# Side-chain swaps in a nanobody against PhoU

Target, the phosphate-specific transport system accessory protein PhoU from Actinomycetes: MERMRTVYREQMDNLAHSLIVMCDRVGSMHKLANKALFEADLVSAETVLSQIDSLEDLRQDAEQRAFELLAREAPVAGDLRQIVSGLYIVEDISRMGALSVHIANVARRRHPNKALPEPVEGFFREMAAVSEQMTHETRQVLIDYNVDQALALDKTDDSIDDIHQHLFTLTNDDNWPHTPAQTVDVTLLSRFYERYADHAVEVAARIVYLATGYKRDVYLDKLEDERDQRSFNQRLQALERHLRM

Starting nanobody (VHH): QVQLQESGGGLVQAGGSLRLSCAASGRTLSRYIIGWFRQAPGKEREFVAAVRWSGGSTYYADSVKGRFTISRDNAKNTVFLQMNSLKPEDTAVYYCAGVKKKELVLIEENYLYWGKGTQVTVSS

Numbering runs sequentially along each chain, without an antibody numbering scheme. The site is a helical, strongly acidic face of PhoU. The binder's CDR1 sits by target Asp217 and Asp221, and CDR2 by Asp158 and Asp162. CDR3 stretches from target Asp154, Asp157, Asp161 and Asp198 to an uncharged patch formed by Gln165, Phe168 and Thr169.

All structures and binding outcomes here are computed, not measured. Each mutant is built on and compared with the best design so far, which I'll call the template.

## p.Thr28Gly and p.Glu103Gly

For this double mutant, we'd expect stronger binding than for the starting nanobody. In CDR1, Thr28 hydrogen bonds to target Asp221, whereas Gly28 uses its backbone to reach Glu224. In CDR3, position 103 keeps its backbone hydrogen bond to target Gln165. Binder Arg31 gains a salt bridge to Asp221, while Lys102 stops packing against Asp198.

Removing a glutamate near so many carboxylates plausibly eases repulsion, though neither swap is tested alone. Both go into the template.

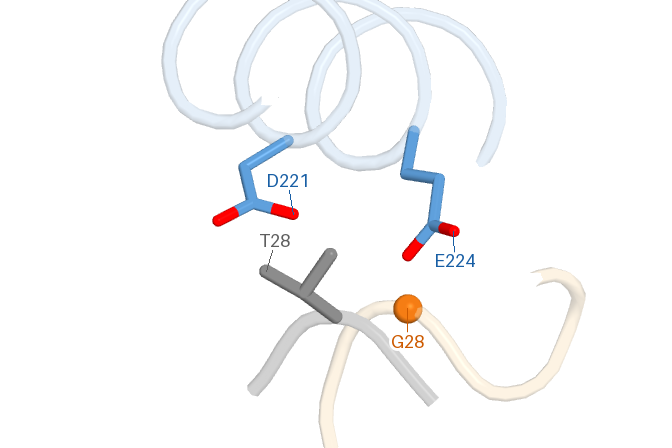
Close-up of p.Thr28Gly by Asp221 and Glu224, with the old side chain gray, the new residue orange and target residues blue. Each close-up shows one of several predicted models, with close polar atoms joined by dashes; the text follows the consensus of the predictions, so the two can differ.

## p.Arg52Lys

This CDR2 mutant is predicted to be a weaker binder than the template. Lysine keeps the salt bridges to target Asp158 and Asp162 but loses arginine's packing against Asp158. Hydrogen bonds from binder Gly28 and Lys101 also go. Charge alone seems insufficient here, perhaps because the broad guanidinium group fits better than a small amine.

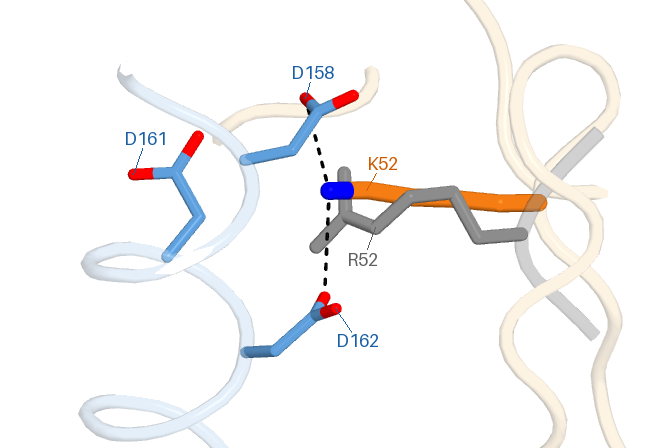
The p.Arg52Lys swap beside target Asp158, Asp161 and Asp162.

## p.Gly28Asn

Once this swap is made, the modelled interaction is badly undermined. Asn28 retains the backbone hydrogen bond to target Glu224 and adds bonds to Asp221 and the Asp217 backbone. These contacts don't explain the drop, although the loop may favor a shape that glycine adopts more easily.

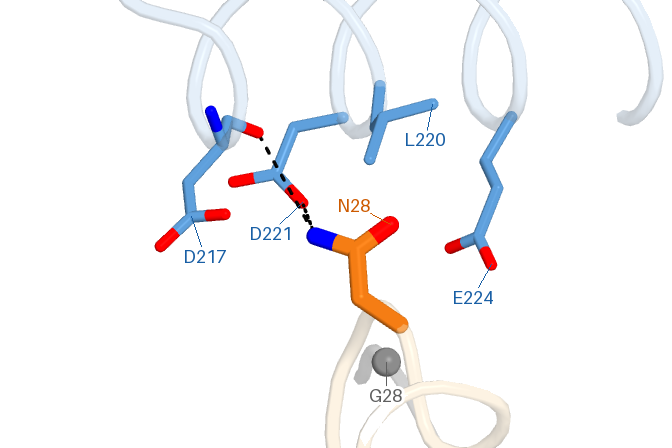
Position 28 in p.Gly28Asn, with target Asp217, Leu220, Asp221 and Glu224.

## p.Ser54Arg

From what the model says, this CDR2 swap likely enhances binding. Serine only grazes target Lys155 and Asp158. Arginine lies against Asp154 and Lys155, hydrogen bonds to the Asp154 backbone, and forms salt bridges with Asp154 and Asp158. Binder Lys101 gains bridges to Asp157 and Asp161, although Arg52 gives up its bridge to Asp158.

A long, positive side chain appears to reach acidic surface that serine leaves unused. Arg54 joins the template.

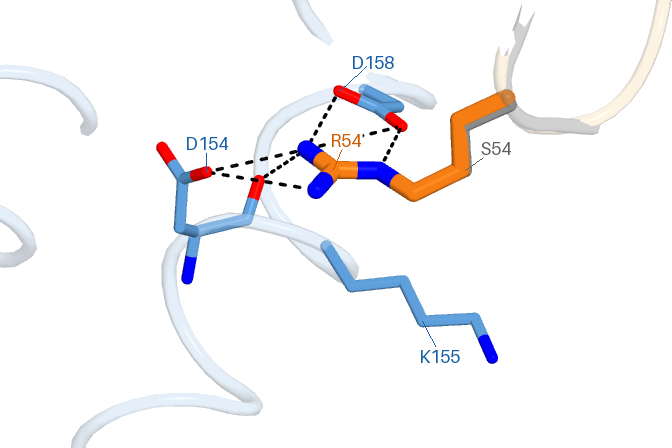
The p.Ser54Arg swap next to target Asp154, Lys155 and Asp158.

## p.Arg52Leu

If this swap were made, binding would probably be severely compromised. Arg52 packs against target Asp158 and pairs with Asp162, whereas leucine merely rests against Asp162. Binder Lys101 also loses its bridges to Asp157 and Asp161. Together with the lysine result, this suggests that position 52 needs both arginine's charge and its shape.

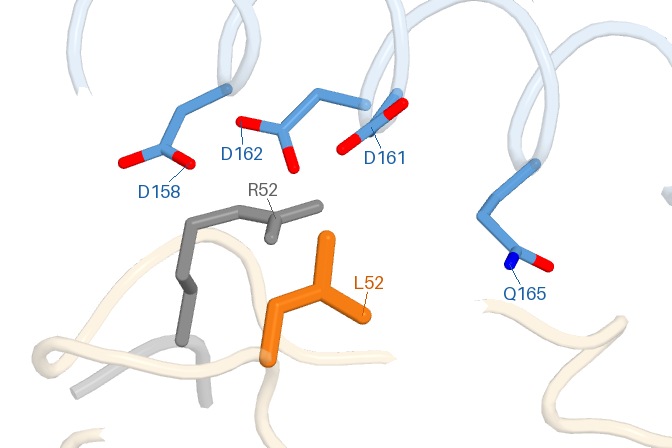
A view of p.Arg52Leu among target Asp158, Asp161, Asp162 and Gln165.

## p.Arg54Gly and p.Ile107Gln

Compared with the template, this mutant shows a large loss of predicted affinity. Gly54 makes no stable contact, so arginine's interactions with target Asp154, Lys155 and Asp158 vanish, along with binder Lys101's bridges to Asp157 and Asp161. In CDR3, Gln107 still lies against target Phe168, as isoleucine does.

Losing Arg54 is the more visible change, but a polar amide may also suit the aromatic ring less well. The effects can't be separated.

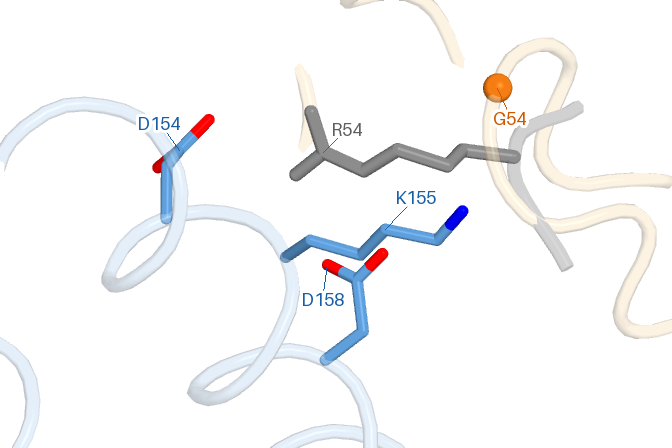
The p.Arg54Gly swap with target Asp154, Lys155 and Asp158.

## p.Arg31His

Here we'd expect weaker binding than the template's. Arg31 in CDR1 packs against target Asp217 and bridges to both Asp217 and Asp221. Histidine only brushes Asp154, Asp217 and Leu220. Being shorter and mostly neutral, it is presumably a poor substitute between these carboxylates.

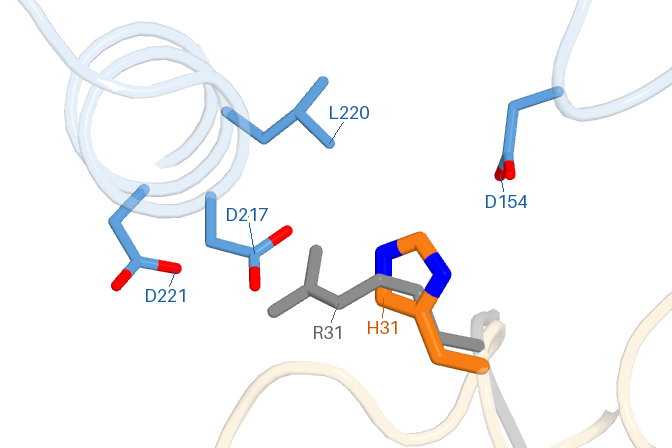
Close-up of p.Arg31His near target Asp154, Asp217, Leu220 and Asp221.

## p.Lys101Gly

This CDR3 mutant comes out as a weaker binder in the prediction. Lys101 forms salt bridges with target Asp157, Asp158 and Asp161, while glycine holds no lasting contact. New bridges from binder Arg52 to Asp158 and Lys100 to Asp217 apparently can't make up for removing a positive charge from this cluster.

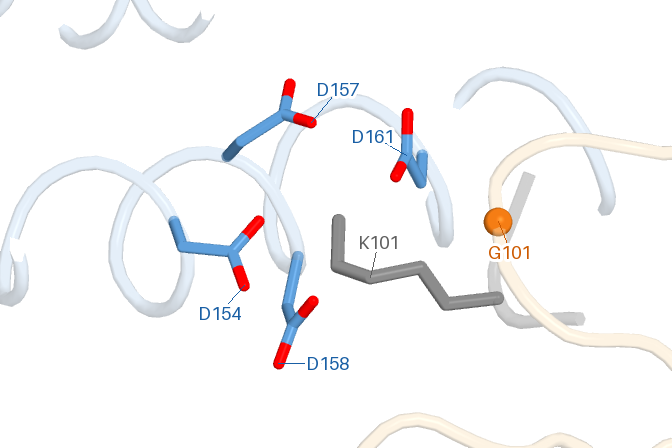
The p.Lys101Gly swap facing target Asp154, Asp157, Asp158 and Asp161.

## p.Tyr59Phe

With this CDR2 swap, the computed interaction is strengthened. Tyr59 hydrogen bonds to target Asp162 and packs against Gln165. Phenylalanine gives up that bond and packs against both residues, while binder Arg52 regains its bridge to Asp158.

The ring seems to be the useful part, and dropping the hydroxyl may let it and its neighbors settle better. Phe59 is carried forward in the template.

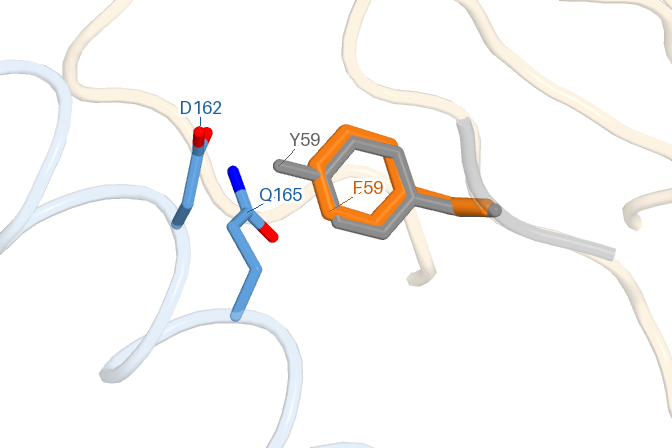
The p.Tyr59Phe swap beside target Asp162 and Gln165.

## p.Arg31Val and p.Ser57Arg

The model says this pair likely diminishes binding a great deal. No reliable bound arrangement emerges, so there are no new contacts to read. Valine can't reproduce Arg31's bridges to target Asp217 and Asp221, and CDR2 trades the small Ser57, hydrogen bonded to Asp162, for something much bulkier. Either change could be responsible.

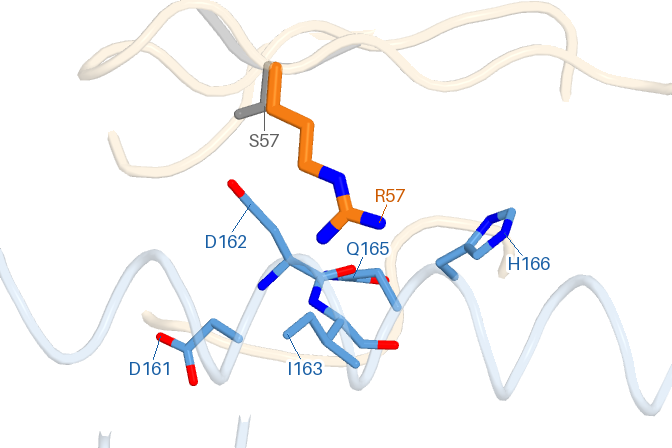
The p.Ser57Arg swap laid onto the template's pose, near target Asp161, Asp162, Gln165 and His166.

## p.Ser57Arg

Made alone, this swap would probably also compromise binding severely. Again the model can't place the nanobody with confidence. So Arg57 is enough to produce that result, and the effect of Val31 remains unknown. Serine's position against target Asp162 may leave too little room for arginine, however attractive its charge.

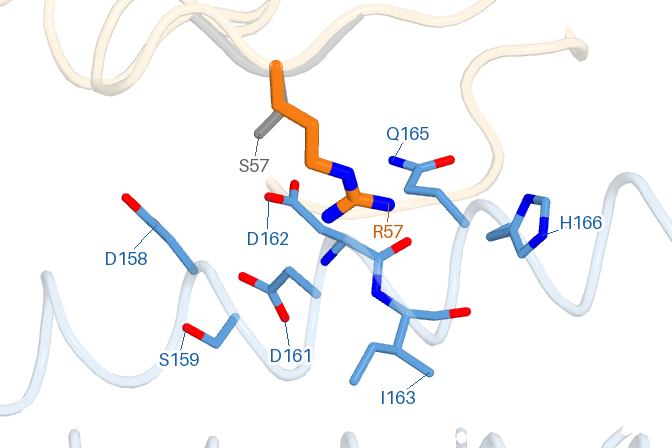
The single p.Ser57Arg mutant overlaid on the template's pose, with target Asp158, Asp162, Gln165 and His166.

## p.Arg54Lys and p.Leu106His

Relative to the template, predicted affinity falls sharply. Lys54 keeps the charge but none of arginine's stable contacts with target Asp154, Lys155 and Asp158. In CDR3, His106 still touches target Phe168 but loses leucine's contact with Thr169. Binder Lys101 also loses its bridges to Asp154, Asp157 and Asp158.

Lysine may lack the reach and hydrogen-bonding geometry needed at 54, but the more polar residue at 106 could contribute too.

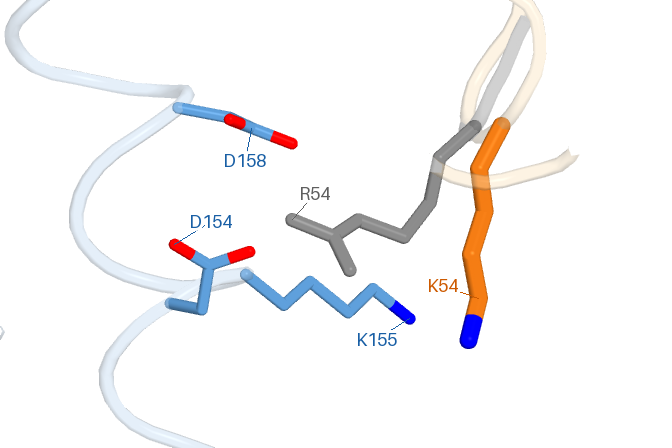
Close-up of p.Arg54Lys with target Asp154, Lys155 and Asp158.

## p.Arg52Asp and p.Phe59Met

For this mutant, we'd expect far weaker binding than the template's, and the model finds no convincing complex. Asp52 would put a negative charge where arginine pairs with target Asp158 and Asp162. Met59 would replace the flat ring against Asp162 and Gln165 with a flexible chain. Repulsion fits the other results at 52, though methionine's share is unknown.

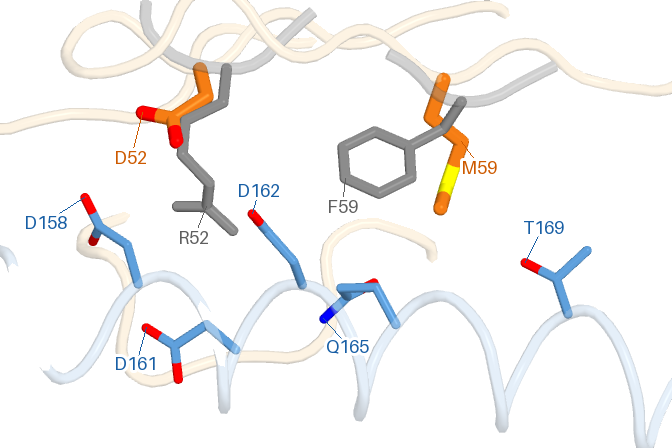
The p.Arg52Asp and p.Phe59Met swaps near target Asp158, Asp162 and Gln165.

## p.Gly28Lys

This mutant is predicted to be a much weaker binder. In the current template, Gly28 only skims target Asp221 and Glu224. Lysine packs against Asp221, hydrogen bonds to its backbone and bridges to Asp225. However, binder Arg27 loses its own contacts with Asp221 and Asp225, and Arg52 its bridge to Asp158.

Lysine seems to take over its neighbor's partners. That can't account for the asparagine result, so a loop preference for glycine may be the common cause.

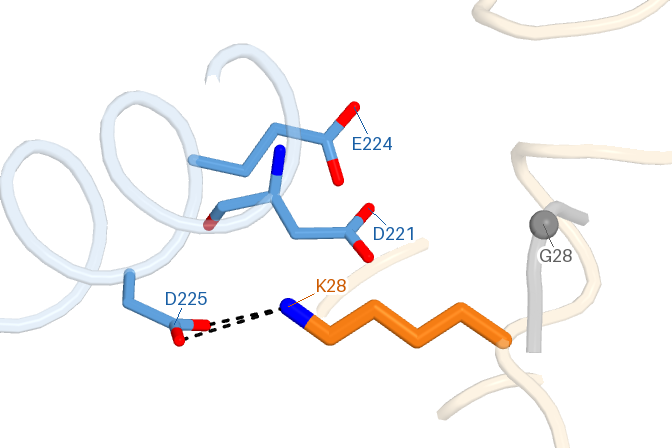
The p.Gly28Lys swap by target Asp221, Glu224 and Asp225, with the old binder laid onto the new pose.

## p.Phe59Pro

Once proline is in place, the modelled interaction is greatly weakened. The ring's packing against target Asp162 and Gln165 shrinks to a light touch on Gln165. Binder Gly103 loses its backbone bond to Gln165, and Lys102 its bridge to Glu194, despite some new contacts elsewhere. Proline covers less surface and may also distort the strand.

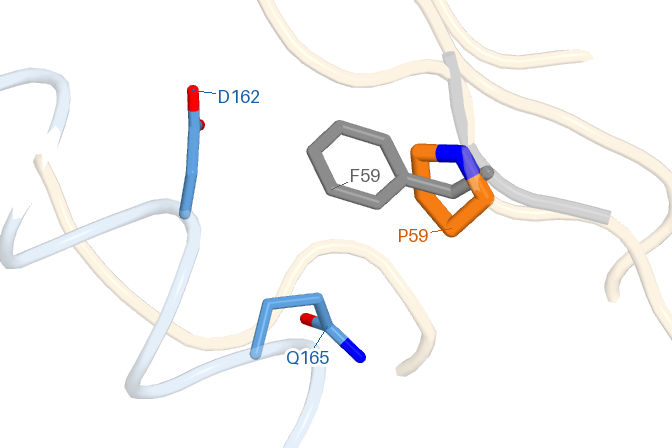
A view of p.Phe59Pro with target Asp162 and Gln165.

## p.Arg31Tyr and p.Lys102Tyr

According to the model, these swaps likely diminish binding heavily, and no trustworthy pose is found. In the template, Arg31 bridges to target Asp217 and Asp221, and Lys102 in CDR3 to Asp157, Asp161 and Glu194. Bulky, neutral rings presumably suit these acidic spots poorly, but neither swap is isolated.

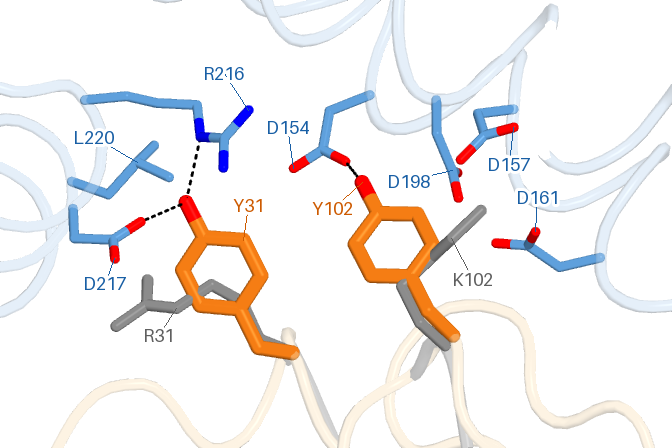
The p.Arg31Tyr and p.Lys102Tyr swaps among target Asp157, Asp161, Asp198 and Asp217.

## The resulting nanobody

The best design carries p.Thr28Gly, p.Ser54Arg, p.Tyr59Phe and p.Glu103Gly. It is predicted to bind far better than the starting nanobody, with a confidently modelled interface.

Final sequence: QVQLQESGGGLVQAGGSLRLSCAASGRGLSRYIIGWFRQAPGKEREFVAAVRWRGGSTFYADSVKGRFTISRDNAKNTVFLQMNSLKPEDTAVYYCAGVKKKGLVLIEENYLYWGKGTQVTVSS

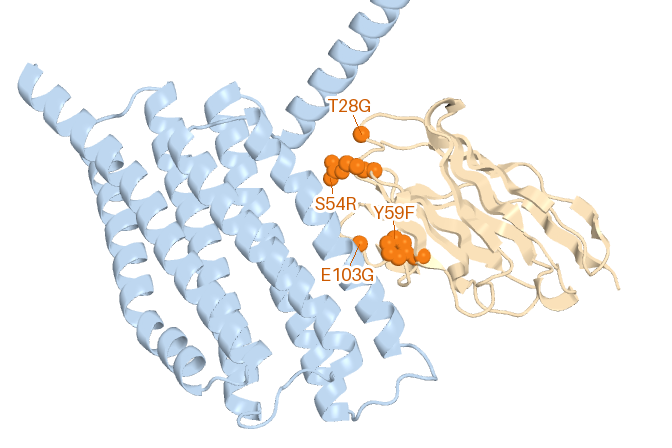
The whole final complex, with PhoU pale blue, the nanobody pale orange and side chains that differ from the start as orange spheres.

## What PhoU wants from a binder

The predictions favor well-placed positive charge. On the binder, that means Arg31 for target Asp217 and Asp221, Arg52 for Asp158 and Asp162, Arg54 for Asp154 and Asp158, and Lys101 for the cluster from Asp154 to Asp161. Binder Arg27 and Lys102 also form salt bridges, though neither is changed alone.

At the uncharged patch, the favored design sets Phe59 against target Gln165, with backbone hydrogen bonds to that residue from Gly103 and Val105. Its hydrophobic Leu104, Leu106 and Ile107 cover target Phe168. Binder positions 28 and 57 do best with small residues, glycine and serine respectively.

The predictions argue against stripping charge from the binder's salt-bridging positions, treating lysine as equivalent to arginine at 52, or putting proline at 59. They also discourage adding positive residues wherever an aspartate is near, as Lys28 and Arg57 show. Extra acidic residues are probably best avoided, and binder framework Asp62 remains close to target Asp173, a possible repulsion that no mutant tests.